# Case Study: A Helical Minibinder on CheX

The target is the chemotaxis protein CheX from Pseudonocardiaceae, possibly one domain of it.

Target sequence: MTEALPVPKQVRDVLSDLLGREVTVNITDPPSADQPVVAVYQHNDTKLAGVIGFTLQLAANTAAATGLVPPGGAEACVEDGELSPLLTDILGEVCNILTGLFNTAGGPHVKFHELHTDAGSVPSDARSHLASLGGRLDLTVDIGGYKGGTLSIVVPLI

Starting design, a 78-residue minibinder: QEEEEEEEESEEERMEKIRNRFRKQEKKLPEGLSEKDEEELRRIVEEFEGATSVRSAIFALFKFLEFVNRVEWRRQQQ

This is the structural model for those sequences.
């Protein structure tokens, strides 16, 4: 059984409401660009339920917009090549809220498990899913007043 | 003499943005919450309304959004 994927409108709406800003999403091909920031979601039995990958730019700007940190704070993270502790904390909260994108009627409960902000720390099964071609939704995301990037939502195929 | 005039959002402006996010999300709650859920919602609203800083208000907003996710999940299981 394949886990359900959200539709682009659901992703746009959740982000727009959370960020309090206009968000535009567009379906795109699976990215060749690095997505070092990875949220892992699990079922109650700890089996993988899904993965969300972010480019560093999107991760930083999403967190900054949510926490009302000026765009320059996100730019600094991108220039540094890593999220600050503050933006990491905020993004973790965002990813916890994004859990709702995986919860469907009649489906098993999904929980946010962990945010990985360093590509080397991403569990191998999560990394393999991000590299796969099936069971995914890939979006460009633009955030009003901030910079965007790509977001990939990947669910296990059975 | 030139003085640099800073035009950053005041804390009051940021607080109002957070309040608007809360109000918008609150309107999405389903009707007919259980008494237990209504009591939890009341506590969350009190925490949010008592917040005096941007940080505490954002934290209360996250608590509210997580509550909404739980309520929606339970209703989807009917």

Everything below is computed, not measured: a model predicts the structure of each complex, and the changes in binding come from its scoring of those predicted interfaces.

## Helix 1 beside D17, helix 3 beside I97

Trial 1 makes the mutations R21E + K24I + K28M in helix 1 of the starting design, which is the first working design. Together they are predicted to impair binding greatly. The binder's R21 hydrogen-bonds through its side chain to the backbone of the target's L18, A65 and T66, and K28 forms a salt bridge with the target's D17; K24 only grazes D17. The model gives no reliable placement for the new side chains. A likely reason is charge: the set removes positive charge near an aspartate and adds a negative one. The working design is unchanged.

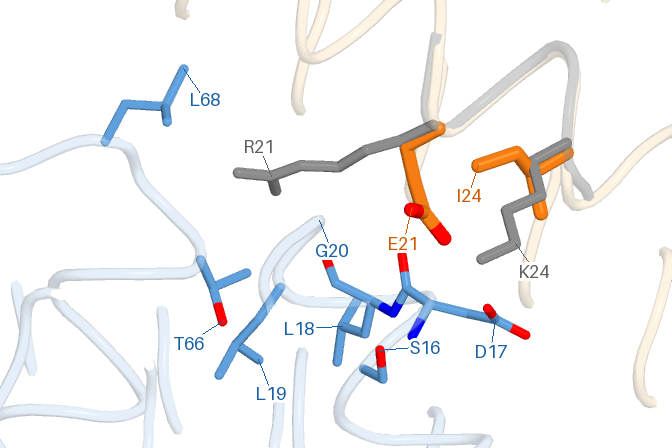
R21E and K24I laid onto the earlier pose, with the old side chains gray, the new ones orange, and target residues including D17, L18 and T66 blue. Each close-up shows one of several predicted models, with close polar atoms joined by dashes; the discussion ignores those that don't recur across predictions.

Trial 2 tests R21S + W73K, one mutation in each contacting helix. The pair is predicted to impair binding by a wide margin. W73, near the end of helix 3, lies against the target's loop at N103, T104, G107, P108 and H109, while R21 holds the backbone contacts just described. The variant's own contacts cannot be read with confidence. Perhaps serine is too short to replace arginine's reach, and lysine lacks tryptophan's broad aromatic face, but the two effects are not separated. The pair is dropped.

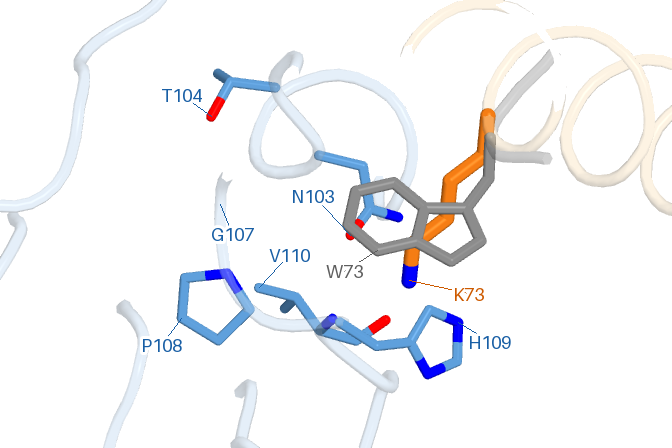
W73K laid onto the earlier pose, beside the target's N103, T104, G107, P108 and H109.

Trial 3 combines K28M in helix 1 with L65E in helix 3. Binding is predicted to be much impaired. K28 loses its charge, and with it the means to pair with D17; L65, which rests on the target's I97, becomes negatively charged. An acidic group is probably a poor partner for a greasy isoleucine, though either mutation could be responsible, and the new pose is too uncertain to decide. The working design stays as it was.

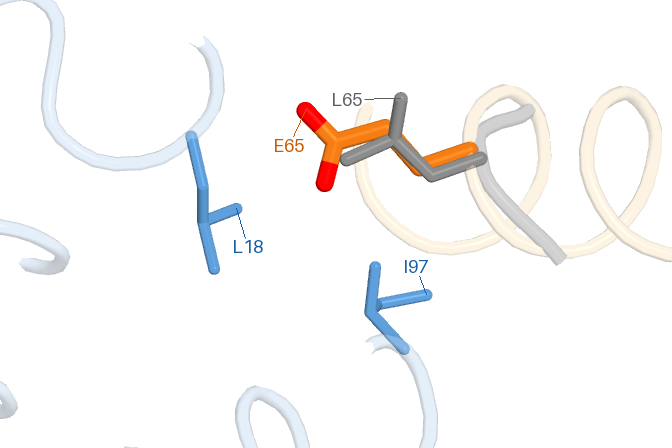
L65E laid onto the earlier pose, near the target's L18 and I97.

## From D17 across to the G67–L68 loop

Trial 4 brings Q25M + K28L in helix 1 and I58Q in helix 3. This set, too, is predicted to impair binding strongly. Q25 sits against D17, K28 pairs with it, and I58 covers the target's G67. Leucine at 28 cannot form a salt bridge, which may be part of the loss; the shares of the other two remain unknown, as does the variant's true arrangement. None of the three is kept.

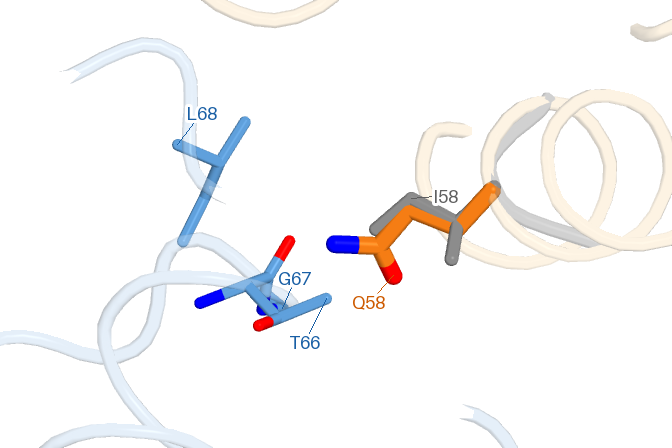
I58Q laid onto the earlier pose, with the target's T66, G67 and L68.

Trial 5 changes two helix 1 residues that share one target side chain, R14E + I18V. The prediction is a large impairment. Both R14 and I18 lie against the target's L68. Valine is only slightly smaller than isoleucine, whereas glutamate is shorter than arginine and acidic, so it may cover a leucine less well. That remains a guess, because the mutations come together and the new contacts are unresolved. The working design is retained.

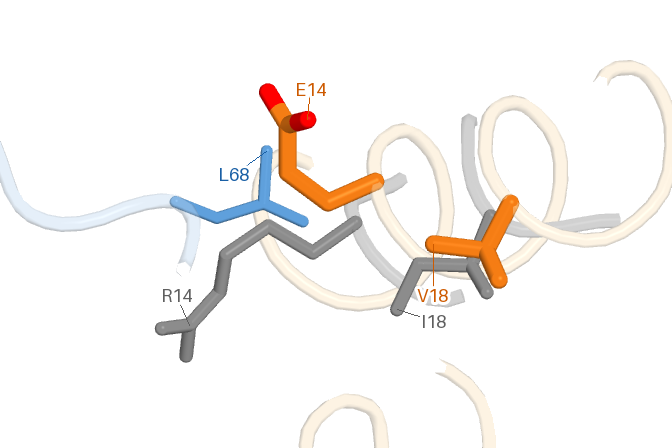
R14E and I18V beside the target's L68.

Trial 6 pairs K17D with Q25L, again in helix 1. It is predicted to impair binding greatly. K17 runs along L68, and Q25 touches D17. Aspartate is short and charged, so it probably offers L68 little of the contact that lysine's long carbon chain provides; leucine, for its part, puts a nonpolar group beside an acid. The model cannot place either one securely, and the pair is not carried forward.

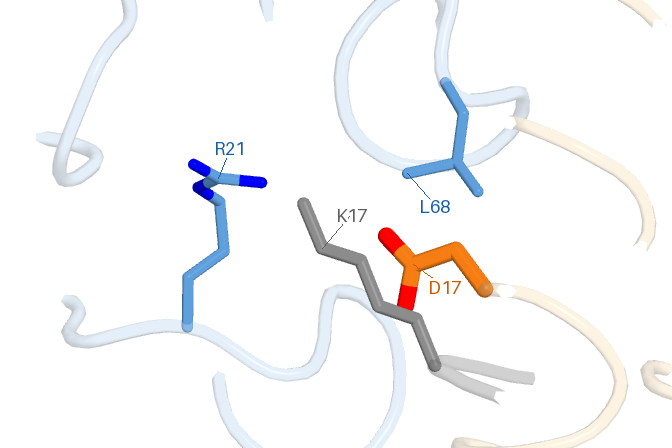
K17D near the target's R21 and L68.

## The end of helix 3 and the N103–H109 loop

Trial 7 makes a single mutation, Q76M, near the end of helix 3. It is predicted to improve binding greatly, and the credit is its own. Glutamine rests on the target's A105; methionine instead lies against N103 and T104. Nearby, Q77 gains a hydrogen bond to the backbone of T104, R21 gains contact with T66, and W73 gives up G107. A less polar side chain may simply be more at ease in this contact. The working design now carries Q76M.

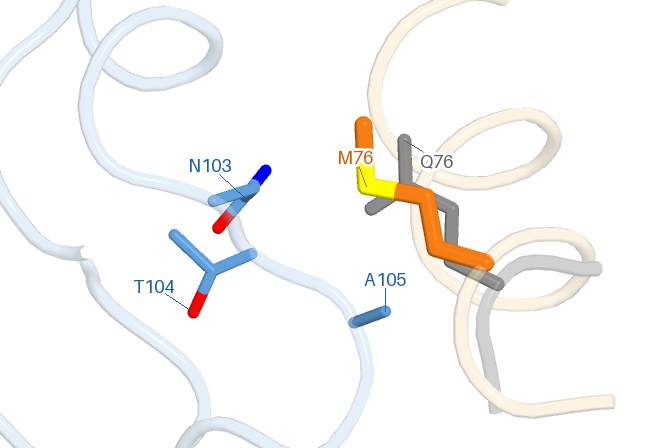
Q76M beside the target's N103, T104 and A105.

Trial 8 mutates V54T + Q77R, both in helix 3. Binding is predicted to be severely impaired. V54 makes only marginal contact with G67, but Q77 hydrogen-bonds through its side chain to the backbone of T104 and G106. Arginine is longer and charged, and may not fit where the neutral amide did. No dependable view of the variant is available to test this, and V54T cannot be excluded as a cause. The working design holds.

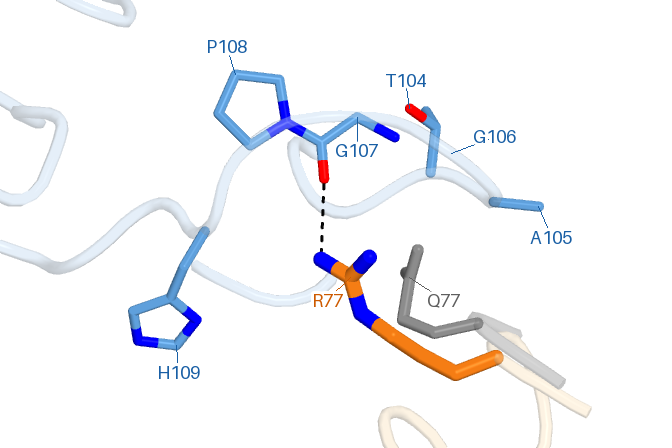
Q77R near the target's loop from T104 to H109.

## Helix 1 at D17, the middle of helix 3

Trial 9 introduces Q25N in helix 1 and V68K in helix 3. Together they are predicted to improve binding. Q25 has only light contact with D17 and L18; asparagine, one carbon shorter, hydrogen-bonds to the backbone of D17. Position 68 has no lasting contact with the target before or after. E6, in the loop leading to helix 1, also settles on P71. The new hydrogen bond is a plausible source of the gain, though V68K is not ruled out. Both mutations join the working design.

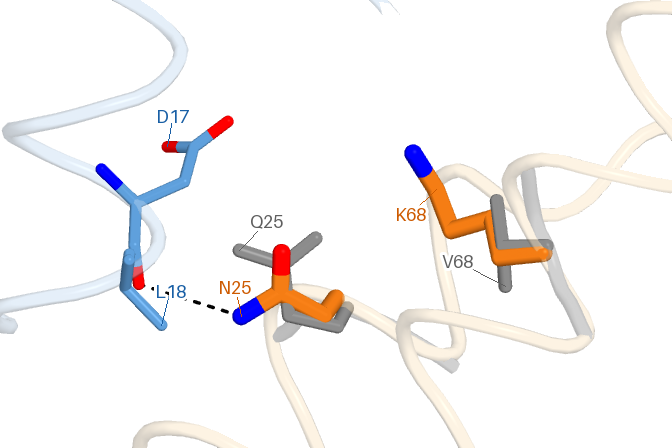
Q25N and V68K, with the target's D17 and L18.

Trial 10 applies R14S in helix 1 with V54M + N69E in helix 3. The result is a large predicted impairment. R14 covers L68, V54 scarcely meets G67, and N69 hydrogen-bonds to the backbone of I97. Glutamate replaces that neutral amide with a longer, negatively charged group, which may suit the site less well. With three mutations and an unsettled pose, the cause stays open, and the set is left out.

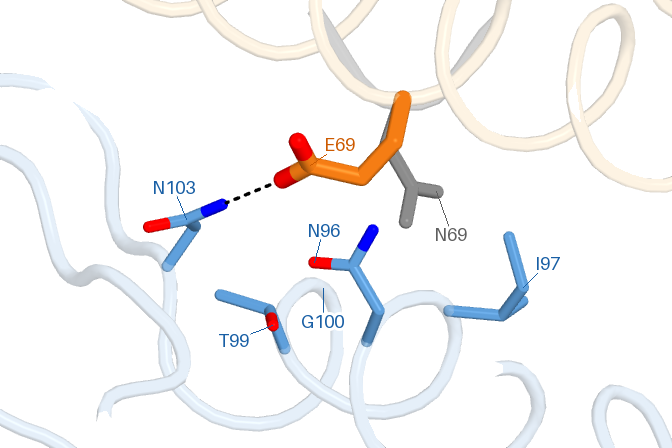
N69E near the target's N96, I97, T99, G100 and N103.

Trial 11 combines R14Q + K28E in helix 1 with L65M in helix 3. It is predicted to impair binding greatly. Here the contacts are readable. Glutamine still covers L68, and methionine touches L18 as well as I97. At position 28, however, a salt bridge becomes two negative charges facing each other, glutamate and the target's D17. That repulsion is the likeliest cause, though it is not isolated; K17 also leaves L68, and E6 leaves P71. The working design does not change.

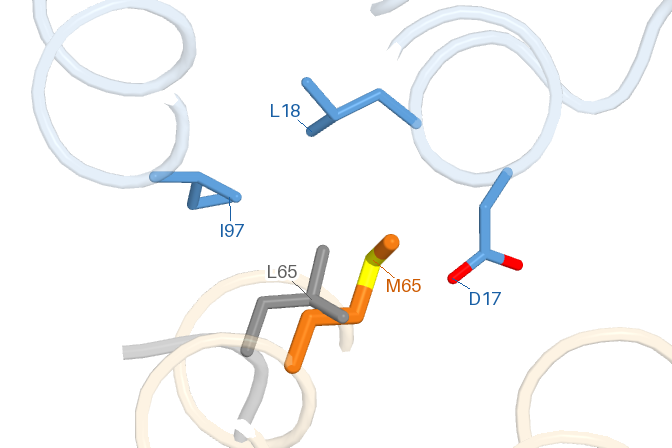
L65M beside the target's D17, L18 and I97.

## Helix 3 from L61 to the loop

Trial 12 makes Q1N at the flexible start of the chain and L61Y + W73Y in helix 3. The set is predicted to improve binding. Position 1 touches nothing lasting. L61 also lacks a steady contact, but tyrosine there hydrogen-bonds to the backbone of D17 and L18. At 73, tyrosine keeps tryptophan's contacts with N103 and H109 and adds hydrogen bonds to the backbone of G107 and H109. Tyrosine's mix of aromatic ring and hydroxyl probably helps, but the credit cannot be divided between the two sites. All three mutations are carried forward.

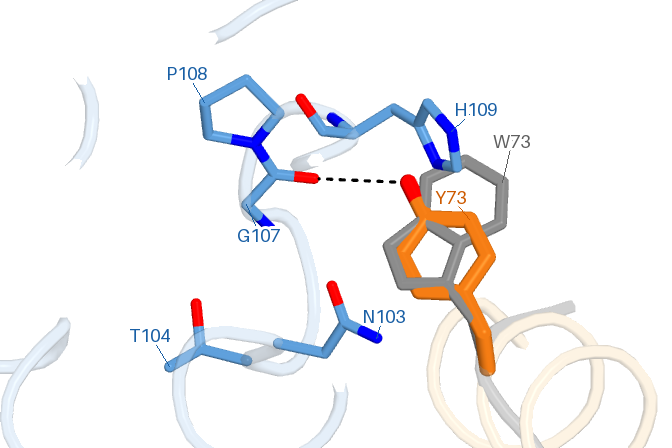
W73Y against the target's N103, T104, G107, P108 and H109.

Trial 13 tests E2N near the start of the chain, K24R in helix 1 and L65M in helix 3. Binding is predicted to stay about the same. Arginine at 24 forms a salt bridge with D17, and methionine at 65 reaches L18 while keeping I97. Against this, F62 loses V94 and I97; position 2 is idle throughout. Gains and losses may roughly cancel. The working design remains as it is.

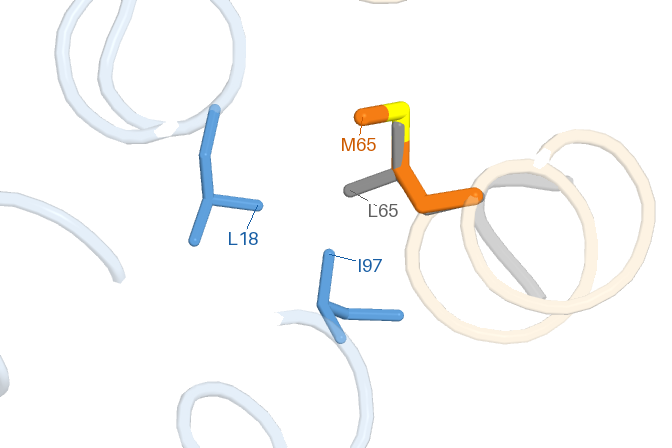
L65M beside the target's L18 and I97.

Trial 14 is the single mutation M76T. It leaves predicted binding essentially unchanged. Methionine lies on N103, T104 and A105; the smaller threonine touches G106 instead, and Q77 loses its hydrogen bond to the backbone of T104. These contacts alone do not explain why nothing is lost. Methionine stays in the working design.

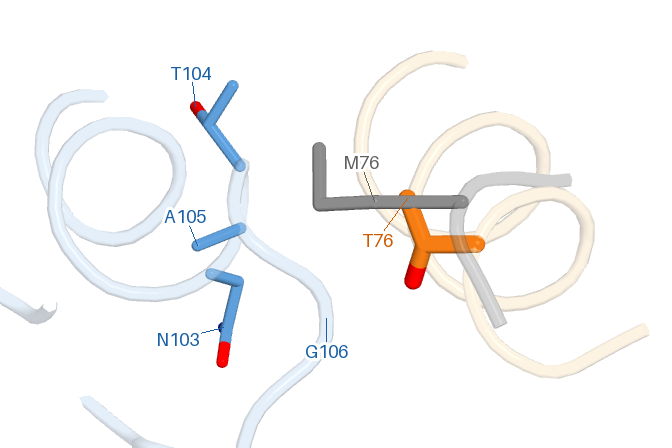
M76T near the target's N103, T104, A105 and G106.

## Helix 1 from L68 to the L18–G20 turn

Trial 15 pairs R14F in helix 1 with V54S in helix 3. The prediction is a large impairment. Phenylalanine still meets L68, but I18 no longer does, and the binder's R21 leaves both T66 and L68 for G20. V54S gives up a marginal touch on G67. The bulky, rigid ring may crowd its neighbors, although the contacts do not fully account for so large an effect. Neither mutation is kept.

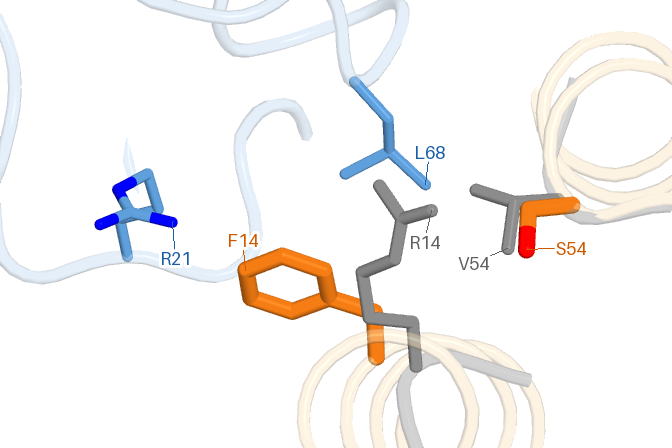
R14F and V54S, with the old binder laid onto the new pose, near the target's R21 and L68.

Trial 16 changes E6D in the leading loop, R21N in helix 1 and L65A in helix 3. Together they are predicted to impair binding. E6 loses its hydrogen bond to the backbone of G72. Arginine's hydrogen bonds to the backbone of L19, A65 and T66 give way to a single asparagine bond to that of D17, while alanine still touches I97. All three new side chains are smaller, so lost reach is a reasonable common explanation. The working design is kept.

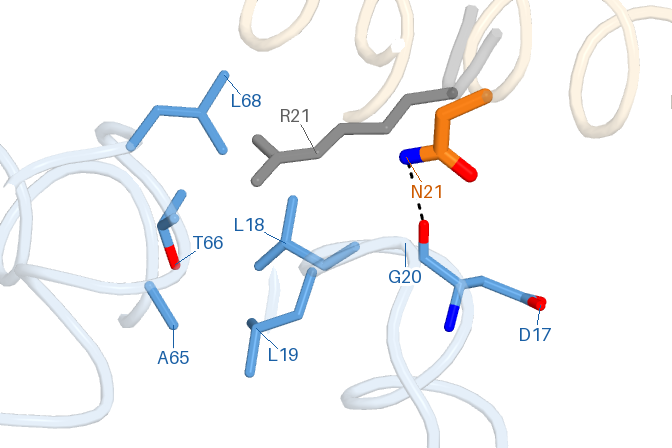
R21N among the target's D17, L18, L19, G20, A65, T66 and L68.

Trial 17 joins R21K in helix 1 to M76I in helix 3. It is predicted to impair binding greatly. Lysine keeps the positive charge but hydrogen-bonds only to the backbone of L18, giving up L19, A65 and T66. Isoleucine still lies on T104 and A105 but not N103. Charge alone may not be enough at position 21, though M76I could share the blame. The pair is set aside.

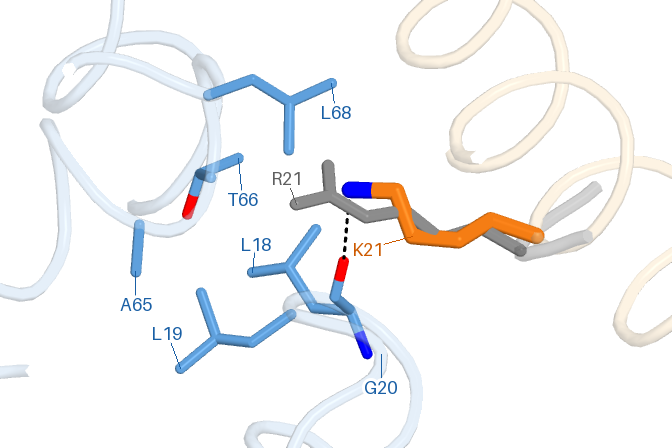
R21K among the target's L18, L19, G20, A65, T66 and L68.

## The I97 patch and the L68 patch

Trial 18 mutates neighbors in helix 3, L65M + E66I. Predicted binding shows no clear change. Methionine again adds L18 to I97. E66 trades its hydrogen bond with N96, and its contact with I97, for isoleucine's nonpolar contact with N96. F62 drops V94 and I97, and N25 drifts off D17. New contacts may offset lost ones, so the working design stands.

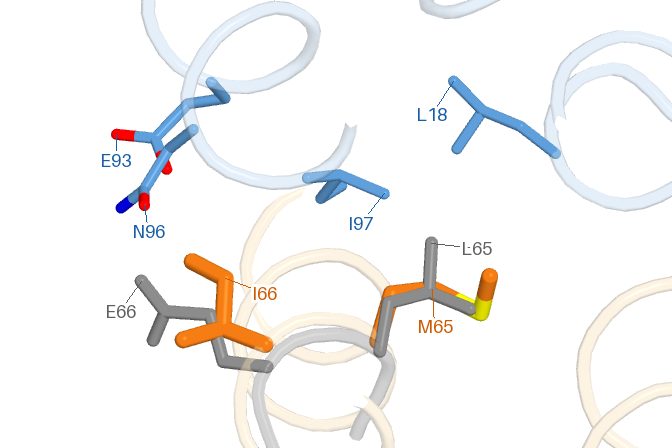
L65M and E66I near the target's L18, E93, N96 and I97.

Trial 19 tries R14L in helix 1 with I58T in helix 3. Binding is predicted to hold steady. Leucine covers L68 as arginine does, which suggests that nonpolar contact matters more here than charge. Threonine loses I58's contact with G67 at no visible cost, unless leucine makes up for it. The mutations are not adopted.

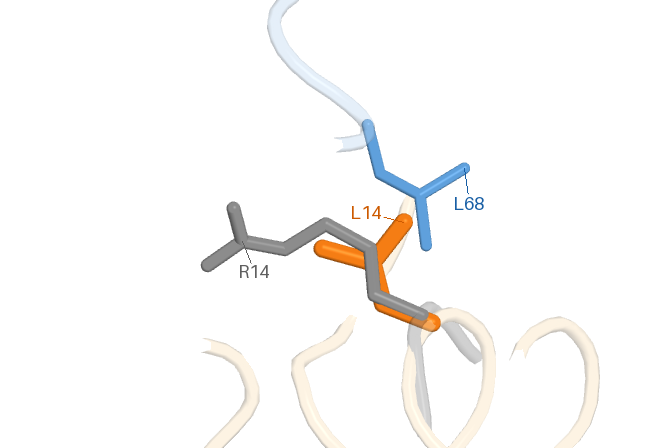
R14L beside the target's L68.

## What this surface asks of a binder

The best design is the one from trial 12, carrying Q76M, Q25N, V68K, Q1N, L61Y and W73Y. It is predicted to bind far better than the starting design.

Final design: NEEEEEEEESEEERMEKIRNRFRKNEKKLPEGLSEKDEEELRRIVEEFEGATSVRSAIFAYFKFLEFKNRVEYRRMQQ

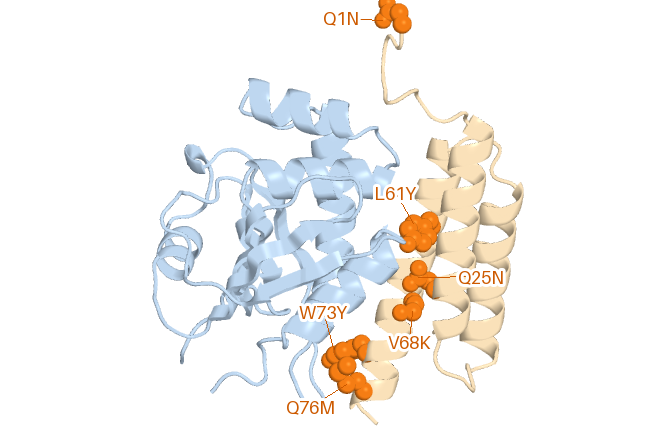
The whole final complex, with the target pale blue, the binder pale orange, and the side chains that differ from the start shown as orange spheres.

The predictions favor a positive charge at position 28, facing D17, and arginine at 21, where one side chain reaches several backbone groups. Every set that alters either residue is predicted to do worse, though never with that mutation alone. Beside D17, asparagine at 25 and tyrosine at 61 both belong to sets that improve.

Against L68, position 14 appears to accept arginine or leucine; the sets with glutamate, serine, glutamine or phenylalanine all fare worse, with other mutations present. Against I97, leucine or methionine seems suitable at 65, while an acid there is a poor bet. N69 is best left as it is.

At the N103–H109 loop, the predictions favor an aromatic residue at 73, with tyrosine in an improving set, and Q77 beside it. Position 76 gives the clearest lesson, since single mutations test it: methionine is much preferred to glutamine, and threonine does about as well as methionine.

What to avoid, then, is acid near D17, charge against the nonpolar patches, and short replacements for the long side chain at 21.